An arginine at the end of a helix marked this site on the bacterial SsrA-binding protein, offering a long, partly greasy side chain for a binder to lean against. The binder was a 65-residue miniprotein with two helices. Every structure, contact and effect on binding described here came from computer prediction, and none was measured.

Target sequence: MAKEKGTHVIARNRKARHDYHIEATVEAGIVLQGTEVKSLRMGRASLVDGFASISRGEIWLEGVHIPEYTQGTWTNHAARRKRKLLMHRAEIDKLAAKGRETGYTLVPLSLYFKDGRAKAEIALAKGKKEYDKRHALRERQDRREAERAMSLRRAR

Starting binder: QEDDEDELEYHASQMKNLIRQMRNEIQDMISSGASPEDIAQTIQRYMQRLRRLLRRFLRALRRQQ

This is the structural model for those sequences.
């Protein structure tokens, strides 16, 4: 895999990278129909409305638009069907636990082919406004404590 | 079952997070002068996501009954 053709990006979710702080990413396989694979090879996918959800120990990609390509034309019938993601159970469990925490969501950042197989990059993400507000507050507190510690050393 | 309760909590948290994200995005769009049509389209996309999450929540709730 890594030393041969590498990665062919199909689609990116530029809006998600703008709107979220990305805490972690996980690579997942995607269960596709043959007509969808052909569309992905032609670069036809939209992630902007995509999210991942976890139910009964499985993780699903929802809201992603992949049109069907048949008879030399594109159709949108079932283009937004939910699709099963293939990911180790331990990773699914960790994402589920984080998904129960305030502010976290699961979003697709990219779709790509890796060694001929379709993959999705799934992010554990937090809205930038919530992230920036909490980080700014914590950074002010950390800075104040560091300044106090340095002041005490100087006074010695 | 406790698995079903965890699923309800998960979907409820995700719906709450999605509503917060929608509010933040709409505020940004208004601040940057986005058209009413663009704002309505954005709301509609969030509402589609919310309907999917609500469906999952209700399905899990029925399993507990």
């Amino acid at each position: 895999m890594a030393k041969e053709k590498g990665t062919h990006v199909i689609a990116r979710n530029r809006k998600a990278r703008h709107d979220y702080h990305i805490e972690a990413t996980v690579e997942a396989g995607i269960v596709l129909q043959g007509t969808e694979v052909k569309s992905l090879r032609m670069g036809r996918a939209s992630l902007v409305d995509g999210f991942a959800s976890i139910s009964r120990g499985e993780i699903w990609l929802e809201g992603v638009h992949i049109p069907e390509y048949t008879q030399g034309t594109w159709t949108n019938h079932a283009a937004r069907r939910k699709r099963k993601l293939l990911m180790h159970r331990a990773e699914i469990d960790k994402l589920a636990a984080k998904g129960r925490e305030t502010g976290y969501t699961l979003v697709p950042l990219s779709l790509y082919f890796k060694d001929g197989r379709a993959k999705a990059e799934i992010a554990l993400a937090k809205g930038k406004k919530e992230y920036d507000k909490r980080h700014a507050l914590r950074e002010r507190q950390d800075r104040r404590e560091a300044e106090r510690a340095m002041s005490l050393r100087r006074a010695r | 079952q406790e698995d079903d309760e965890d699923e309800l909590e998960y979907h409820a948290s995700q719906m709450k997070n999605l509503i917060r994200q929608m509010r933040n995005e709409i505020q940004d769009m208004i601040s940057s002068g986005a058209s009413p049509e663009d704002i309505a389209q954005t709301i509609q996309r969030y509402m589609q996501r919310l309907r999917r999450l609500l469906r999952r929540f209700l399905r899990a709730l029925r399993r507990q009954q």

The binder's first helix ran past that arginine, Arg100, and the loop after it, while its second helix lay across the target's Phe51. Each candidate was built on the running best, initially the starting binder, and compared with it.

The first candidate carried Glu7→Asn. The binder's Glu7 had rested against the target's Ser55 and hydrogen-bonded to it. The change was predicted to impair binding and was dropped. The variant could not be placed on the target with confidence, so its contacts were unknown. Asparagine, shorter and uncharged, may have been a poorer partner for the serine.

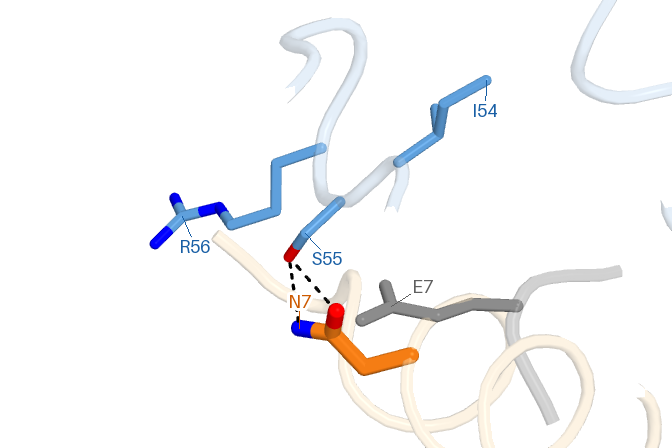
Glu7→Asn beside the target's Ile54, Ser55 and Arg56, with the old side chain gray, the new one orange and target residues blue. The close-ups each come from a single predicted structure, whose polar contacts are dashed; the text counts only contacts that most of the models share.

Arg49→Lys altered a second-helix residue that had lain against the target's Phe51. The modelled interaction got stronger, and this candidate became the running best. Lys49 kept the ring contact and also touched the target's Asp49. Its slimmer chain perhaps fitted better between the aromatic and acidic neighbours while preserving the positive charge.

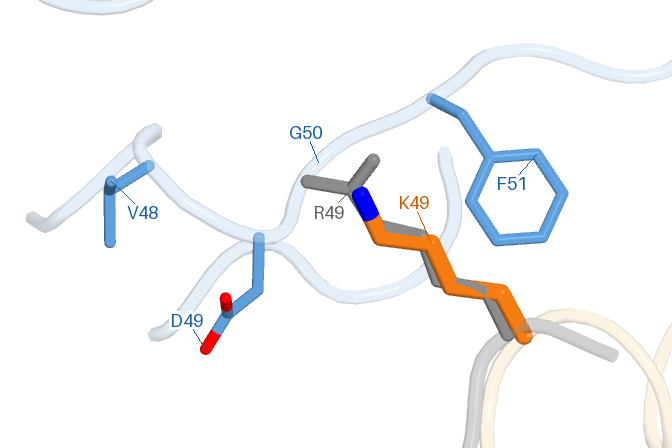
Arg49→Lys near the target's Asp49 and Phe51.

Further along that helix came Arg56→His. The binder's arginine had hydrogen-bonded to the target's Ser53, packed against Trp60 and formed a salt bridge with Glu62, close to the positive Lys82. This candidate far outperformed the running best in silico and replaced it. His56 hydrogen-bonded to both Ser53 and Glu62, and the Trp60 contact was gone. A compact, mostly neutral ring probably satisfied the polar partners without being repelled by Lys82, a gain that could outweigh a salt bridge.

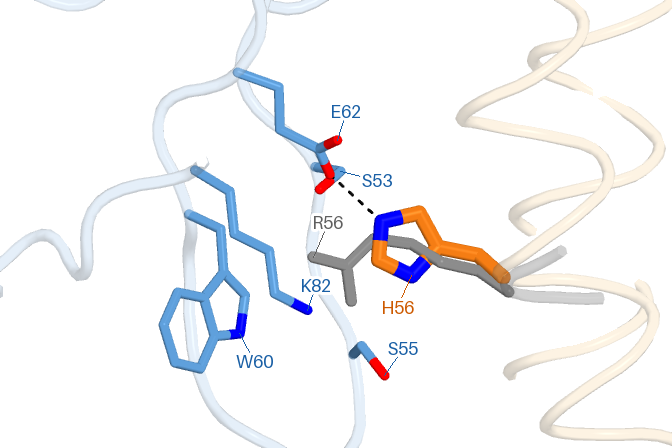
Arg56→His among the target's Ser53, Trp60, Glu62 and Lys82.

Leu18→Met, Asn24→Ser and Gln48→Arg were made together. Of the old binder residues, only Asn24 had steady contacts, lying against the target's Lys129 and, in some models, hydrogen-bonding to Glu130. The combination was predicted to boost binding and was carried forward. Met18 made no lasting contact, Ser24 only grazed Lys129, and Arg48 formed a salt bridge with the target's Asp49. That charge pair was a plausible source of the gain, but no change was tested alone.

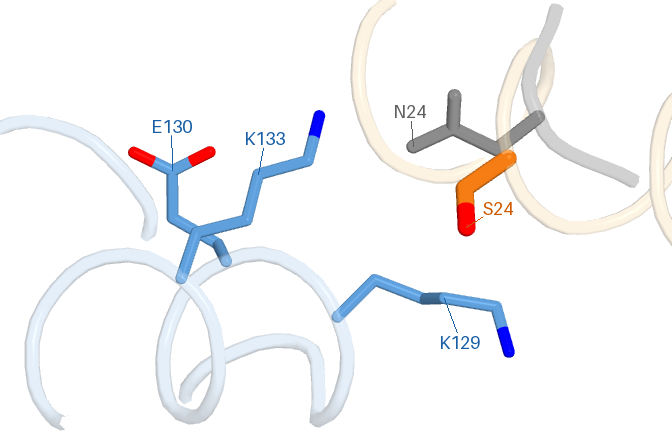
Asn24→Ser beside the target's Lys129 and Glu130.

The next candidate paired Asp3→Glu with Tyr10→Leu. The binder's Asp3 had stayed clear of the target, whereas Tyr10 had nestled among its Ile54, Ala96, Gly99 and Arg100. With a stronger modelled interaction, this became the running best. Glu3 remained unengaged, Leu10 touched the same residues as the tyrosine, and the binder's Ser13 regained a hydrogen bond to the backbone of Gly99. Leucine may have filled this largely nonpolar patch more comfortably, although its effect could not be separated from that of Glu3.

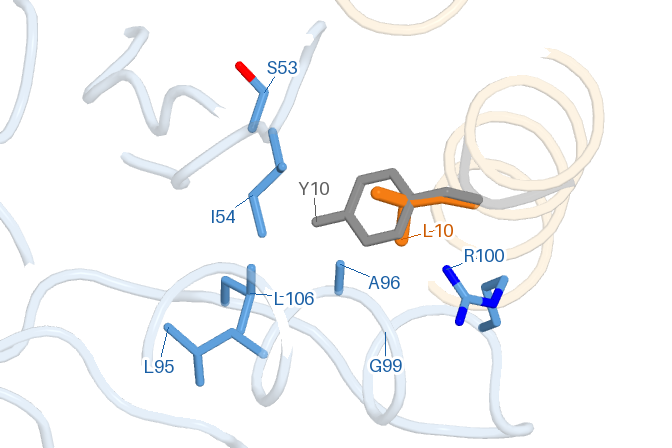
Tyr10→Leu among the target's Ile54, Ala96, Gly99 and Arg100.

Leu8→Val shortened a binder side chain that had no regular contact with the target. Predicted binding was essentially unchanged, and leucine stayed. Valine made no contact either, which probably explained the indifference, even though the binder's His56 lost its hydrogen bond to the target's Ser53.

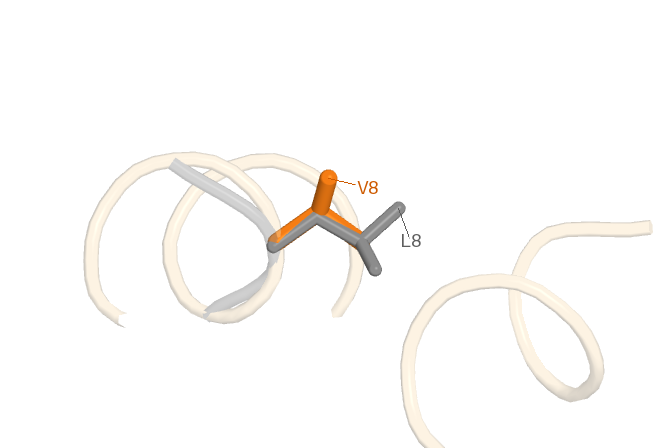
Leu8→Val, with no target residue near enough to be drawn.

Glu25→Lys reversed a charge. The binder's glutamate had formed a salt bridge with the target's Lys15 while sitting near the negative Asp19. The candidate underperformed in silico and was set aside. Lys25 paired with Asp19 instead, but the binder's Asp6 and Glu9 came away from the target's Arg100. Switching partners may have shifted the helix, so that a sensible local pairing cost packing far away.

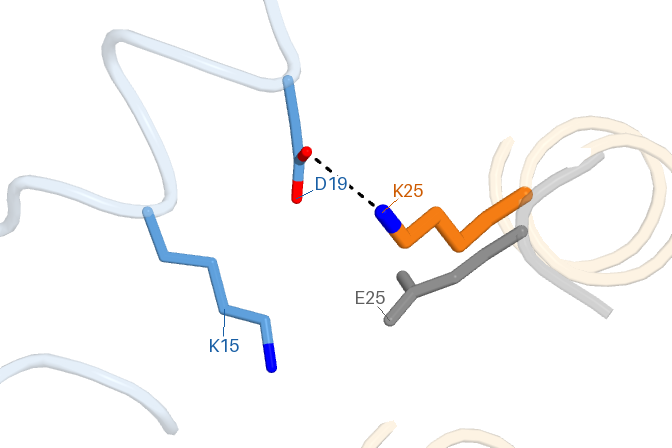
Glu25→Lys near the target's Lys15 and Asp19.

His11→Thr replaced a binder residue that had only brushed the target's Ile54. The modelled interaction got much weaker, so histidine was retained. Thr11 made no steady contact, and the binder's Gln14 exchanged its hydrogen bonds to the backbone of the target's Gly99 and Tyr104 for one to Ala52. The histidine's slight contact hardly explained such a loss; threonine, which is β-branched and less suited to helices, may have disturbed this stretch.

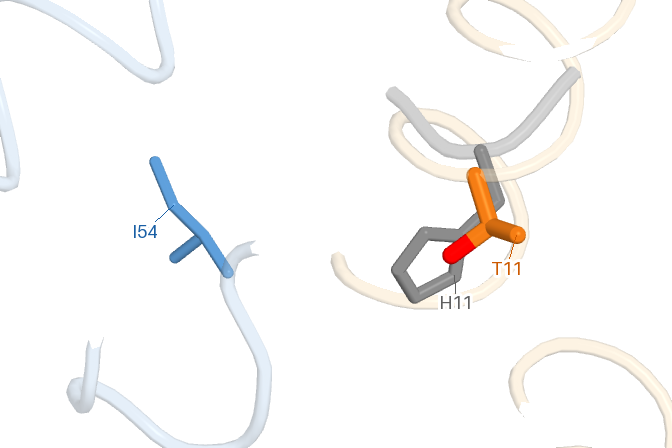
His11→Thr beside the target's Ile54.

With Arg20→Val, the change fell on the binder's salt-bridge partner for the target's Glu130. It was predicted to diminish binding sharply and was not kept. Valine scarcely reached Glu130, and the binder's Ser13 and Gln14 lost hydrogen bonds to the target backbone around Arg100. The long, charged arginine had probably helped hold the helix in register.

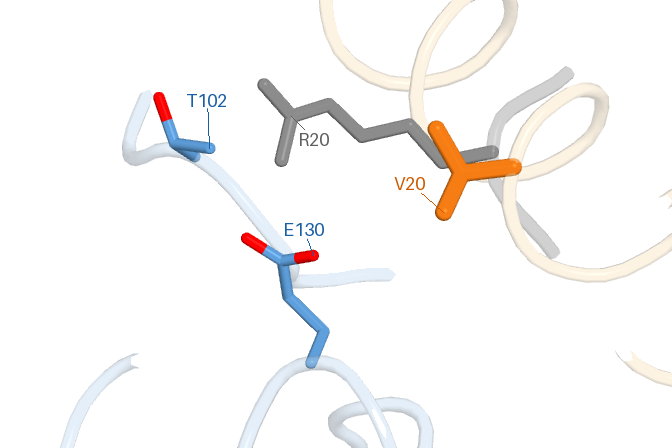
Arg20→Val near the target's Thr102 and Glu130.

Another candidate combined Glu25→Lys with Gln27→Glu. The binder's Glu25 had paired with the target's Lys15, and Gln27 had lightly touched Lys129. The modelled interaction got weaker, and neither change was adopted. Lys25 bridged to Asp19 but sat near the like-charged Lys15, while Glu27 found no steady partner. Packing against the target's Arg100 loosened as it had with Lys25 alone, suggesting the same cause.

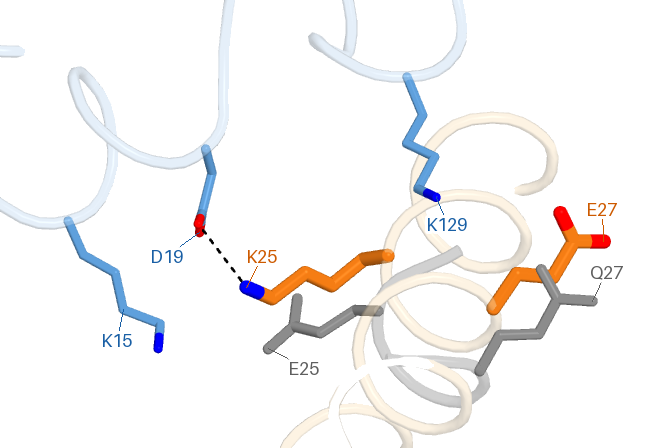
Glu25→Lys and Gln27→Glu with the target's Lys15, Asp19 and Lys129.

Leu10→Gly removed the binder side chain seated among the target's Ile54, Ala96, Gly99 and Arg100. This candidate underperformed badly in silico, and leucine remained. Glycine kept only a faint contact with Arg100, and the binder's Glu9 lost its packing there. Both tyrosine and leucine had covered the patch; glycine presumably left it empty and made the helix more flexible.

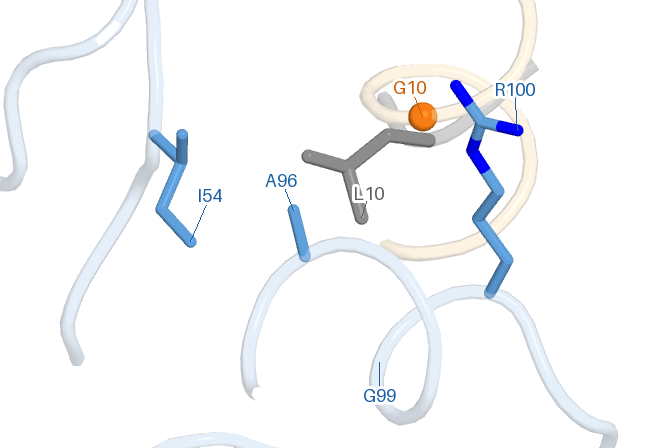
Leu10→Gly among the target's Ile54, Ala96, Gly99 and Arg100.

Ser24→Trp put a large ring where the binder's serine had just skimmed the target's Lys129. Binding was predicted to be greatly impaired, and the change was discarded. Trp24 did pack against Lys129, and new contacts appeared with the target's Phe51 and Val48, so the contacts did not explain the loss. Possibly the bulk forced a poorer overall fit.

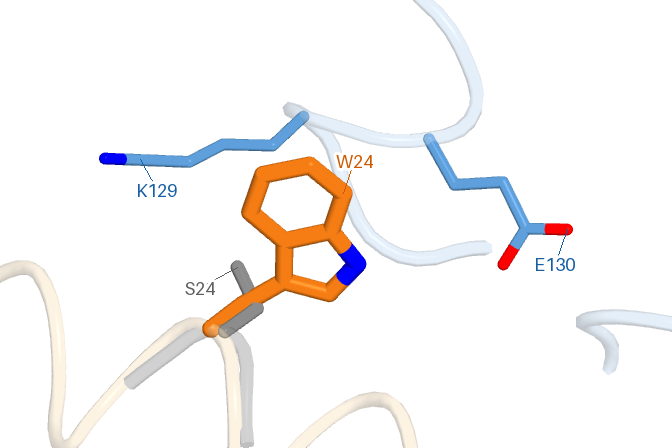
Ser24→Trp beside the target's Lys129 and Glu130.

Glu7→Asn was then combined with Asp28→Leu and Ser32→Glu. The binder's Glu7 had hydrogen-bonded to the target's Ser55 and the backbone of its Arg56, Asp28 had formed a salt bridge with Lys129, and Ser32 had no steady partner. The candidate fell far below the running best in silico and was abandoned. No reliable binding arrangement emerged. Asn7 alone had caused the same uncertainty earlier, making it a suspect, though removing the charge at position 28 could have contributed.

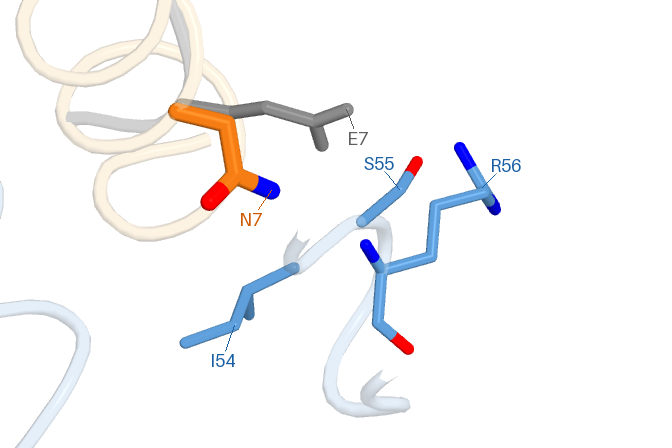
Glu7→Asn near the target's Ile54, Ser55 and Arg56, with the variant overlaid on the earlier design's pose.

Glu25→Lys also appeared alongside Arg52→Ile. The binder's Glu25 had paired with the target's Lys15, while Arg52 had packed against Phe51, formed a salt bridge with Glu62 and hydrogen-bonded to the backbone of Arg80. The modelled interaction got far weaker, leaving the running best in place. Lys25 again turned to Asp19, and Ile52 kept the packing but neither polar link. Since the loss exceeded that of Lys25 alone, the arginine's charged tip probably mattered.

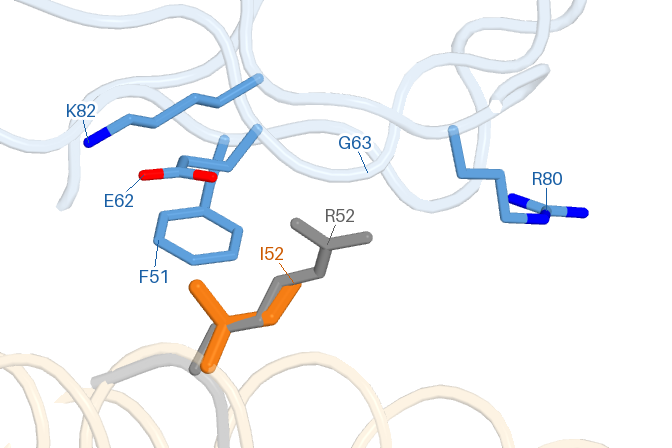
Arg52→Ile among the target's Phe51, Glu62 and Arg80.

Gln27→Glu was tried by itself, at the binder position that had grazed the target's Lys129. It performed about equally in silico and was not carried forward. Glu27 did form a salt bridge with Lys129. That lysine already had a partner in the binder's Asp28, however, and another exposed charge pair may have added little.

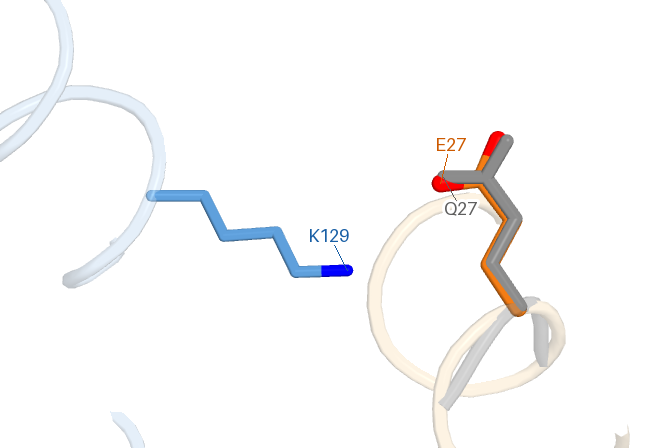
Gln27→Glu beside the target's Lys129.

Gln21→Ala was paired with Gln27→Glu. The binder's Gln21 had rested against the target's Tyr20, and Gln27 at the fringe of Lys129. Together the changes were predicted to diminish binding substantially, and both were dropped. Ala21 hardly reached the ring, and Glu27 only brushed Lys129. Because Glu27 alone had been neutral, the lost packing against Tyr20 was the likelier cause.

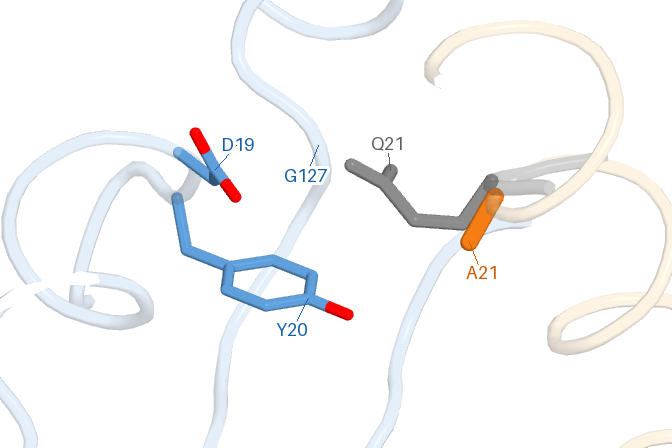
Gln21→Ala near the target's Asp19, Tyr20 and Gly127.

The best design overall carried Asp3→Glu, Tyr10→Leu, Leu18→Met, Asn24→Ser, Gln48→Arg, Arg49→Lys and Arg56→His. It far outperformed the starting binder in silico, and its interface was predicted with confidence.

Final binder: QEEDEDELELHASQMKNMIRQMRSEIQDMISSGASPEDIAQTIQRYMRKLRRLLRHFLRALRRQQ

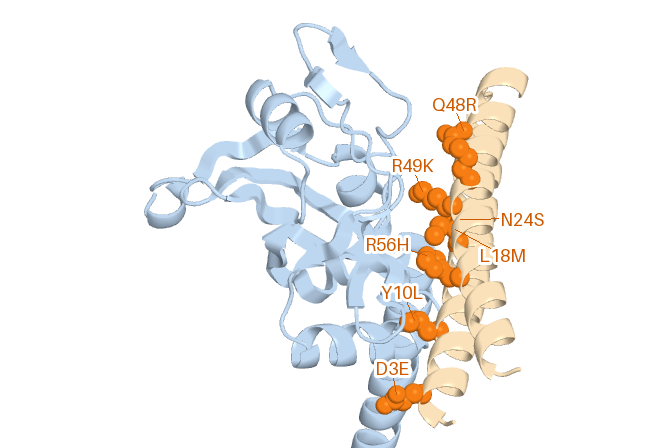
The whole final complex, with the target pale blue, the binder pale orange and side chains that differ from the start as orange spheres.

On the binder's first helix, the predictions favored a substantial hydrophobic residue such as Leu10 against the target's Ile54 and Arg100, Glu7 reaching Ser55, and histidine at position 11. Further along they favored Arg20 opposite the target's Glu130, a side chain as long as Gln21 against its Tyr20, and Glu25 opposite Lys15. The binder's Ser13, Gln14 and Asn17 hydrogen-bonded to the target backbone from Gly99 to Tyr104, but were never varied.

On the second helix, the predictions favored Lys49 and Arg52 over the target's Phe51, compact, polar His56 between its Ser53 and Glu62, and possibly Arg48 beside its Asp49. They argued against shortening binder residues 7, 11, 20 and 21, emptying position 10, adding bulk at 24, reversing the charge at 25, stripping it from 52, or placing a positive charge at 56 near the target's Lys82.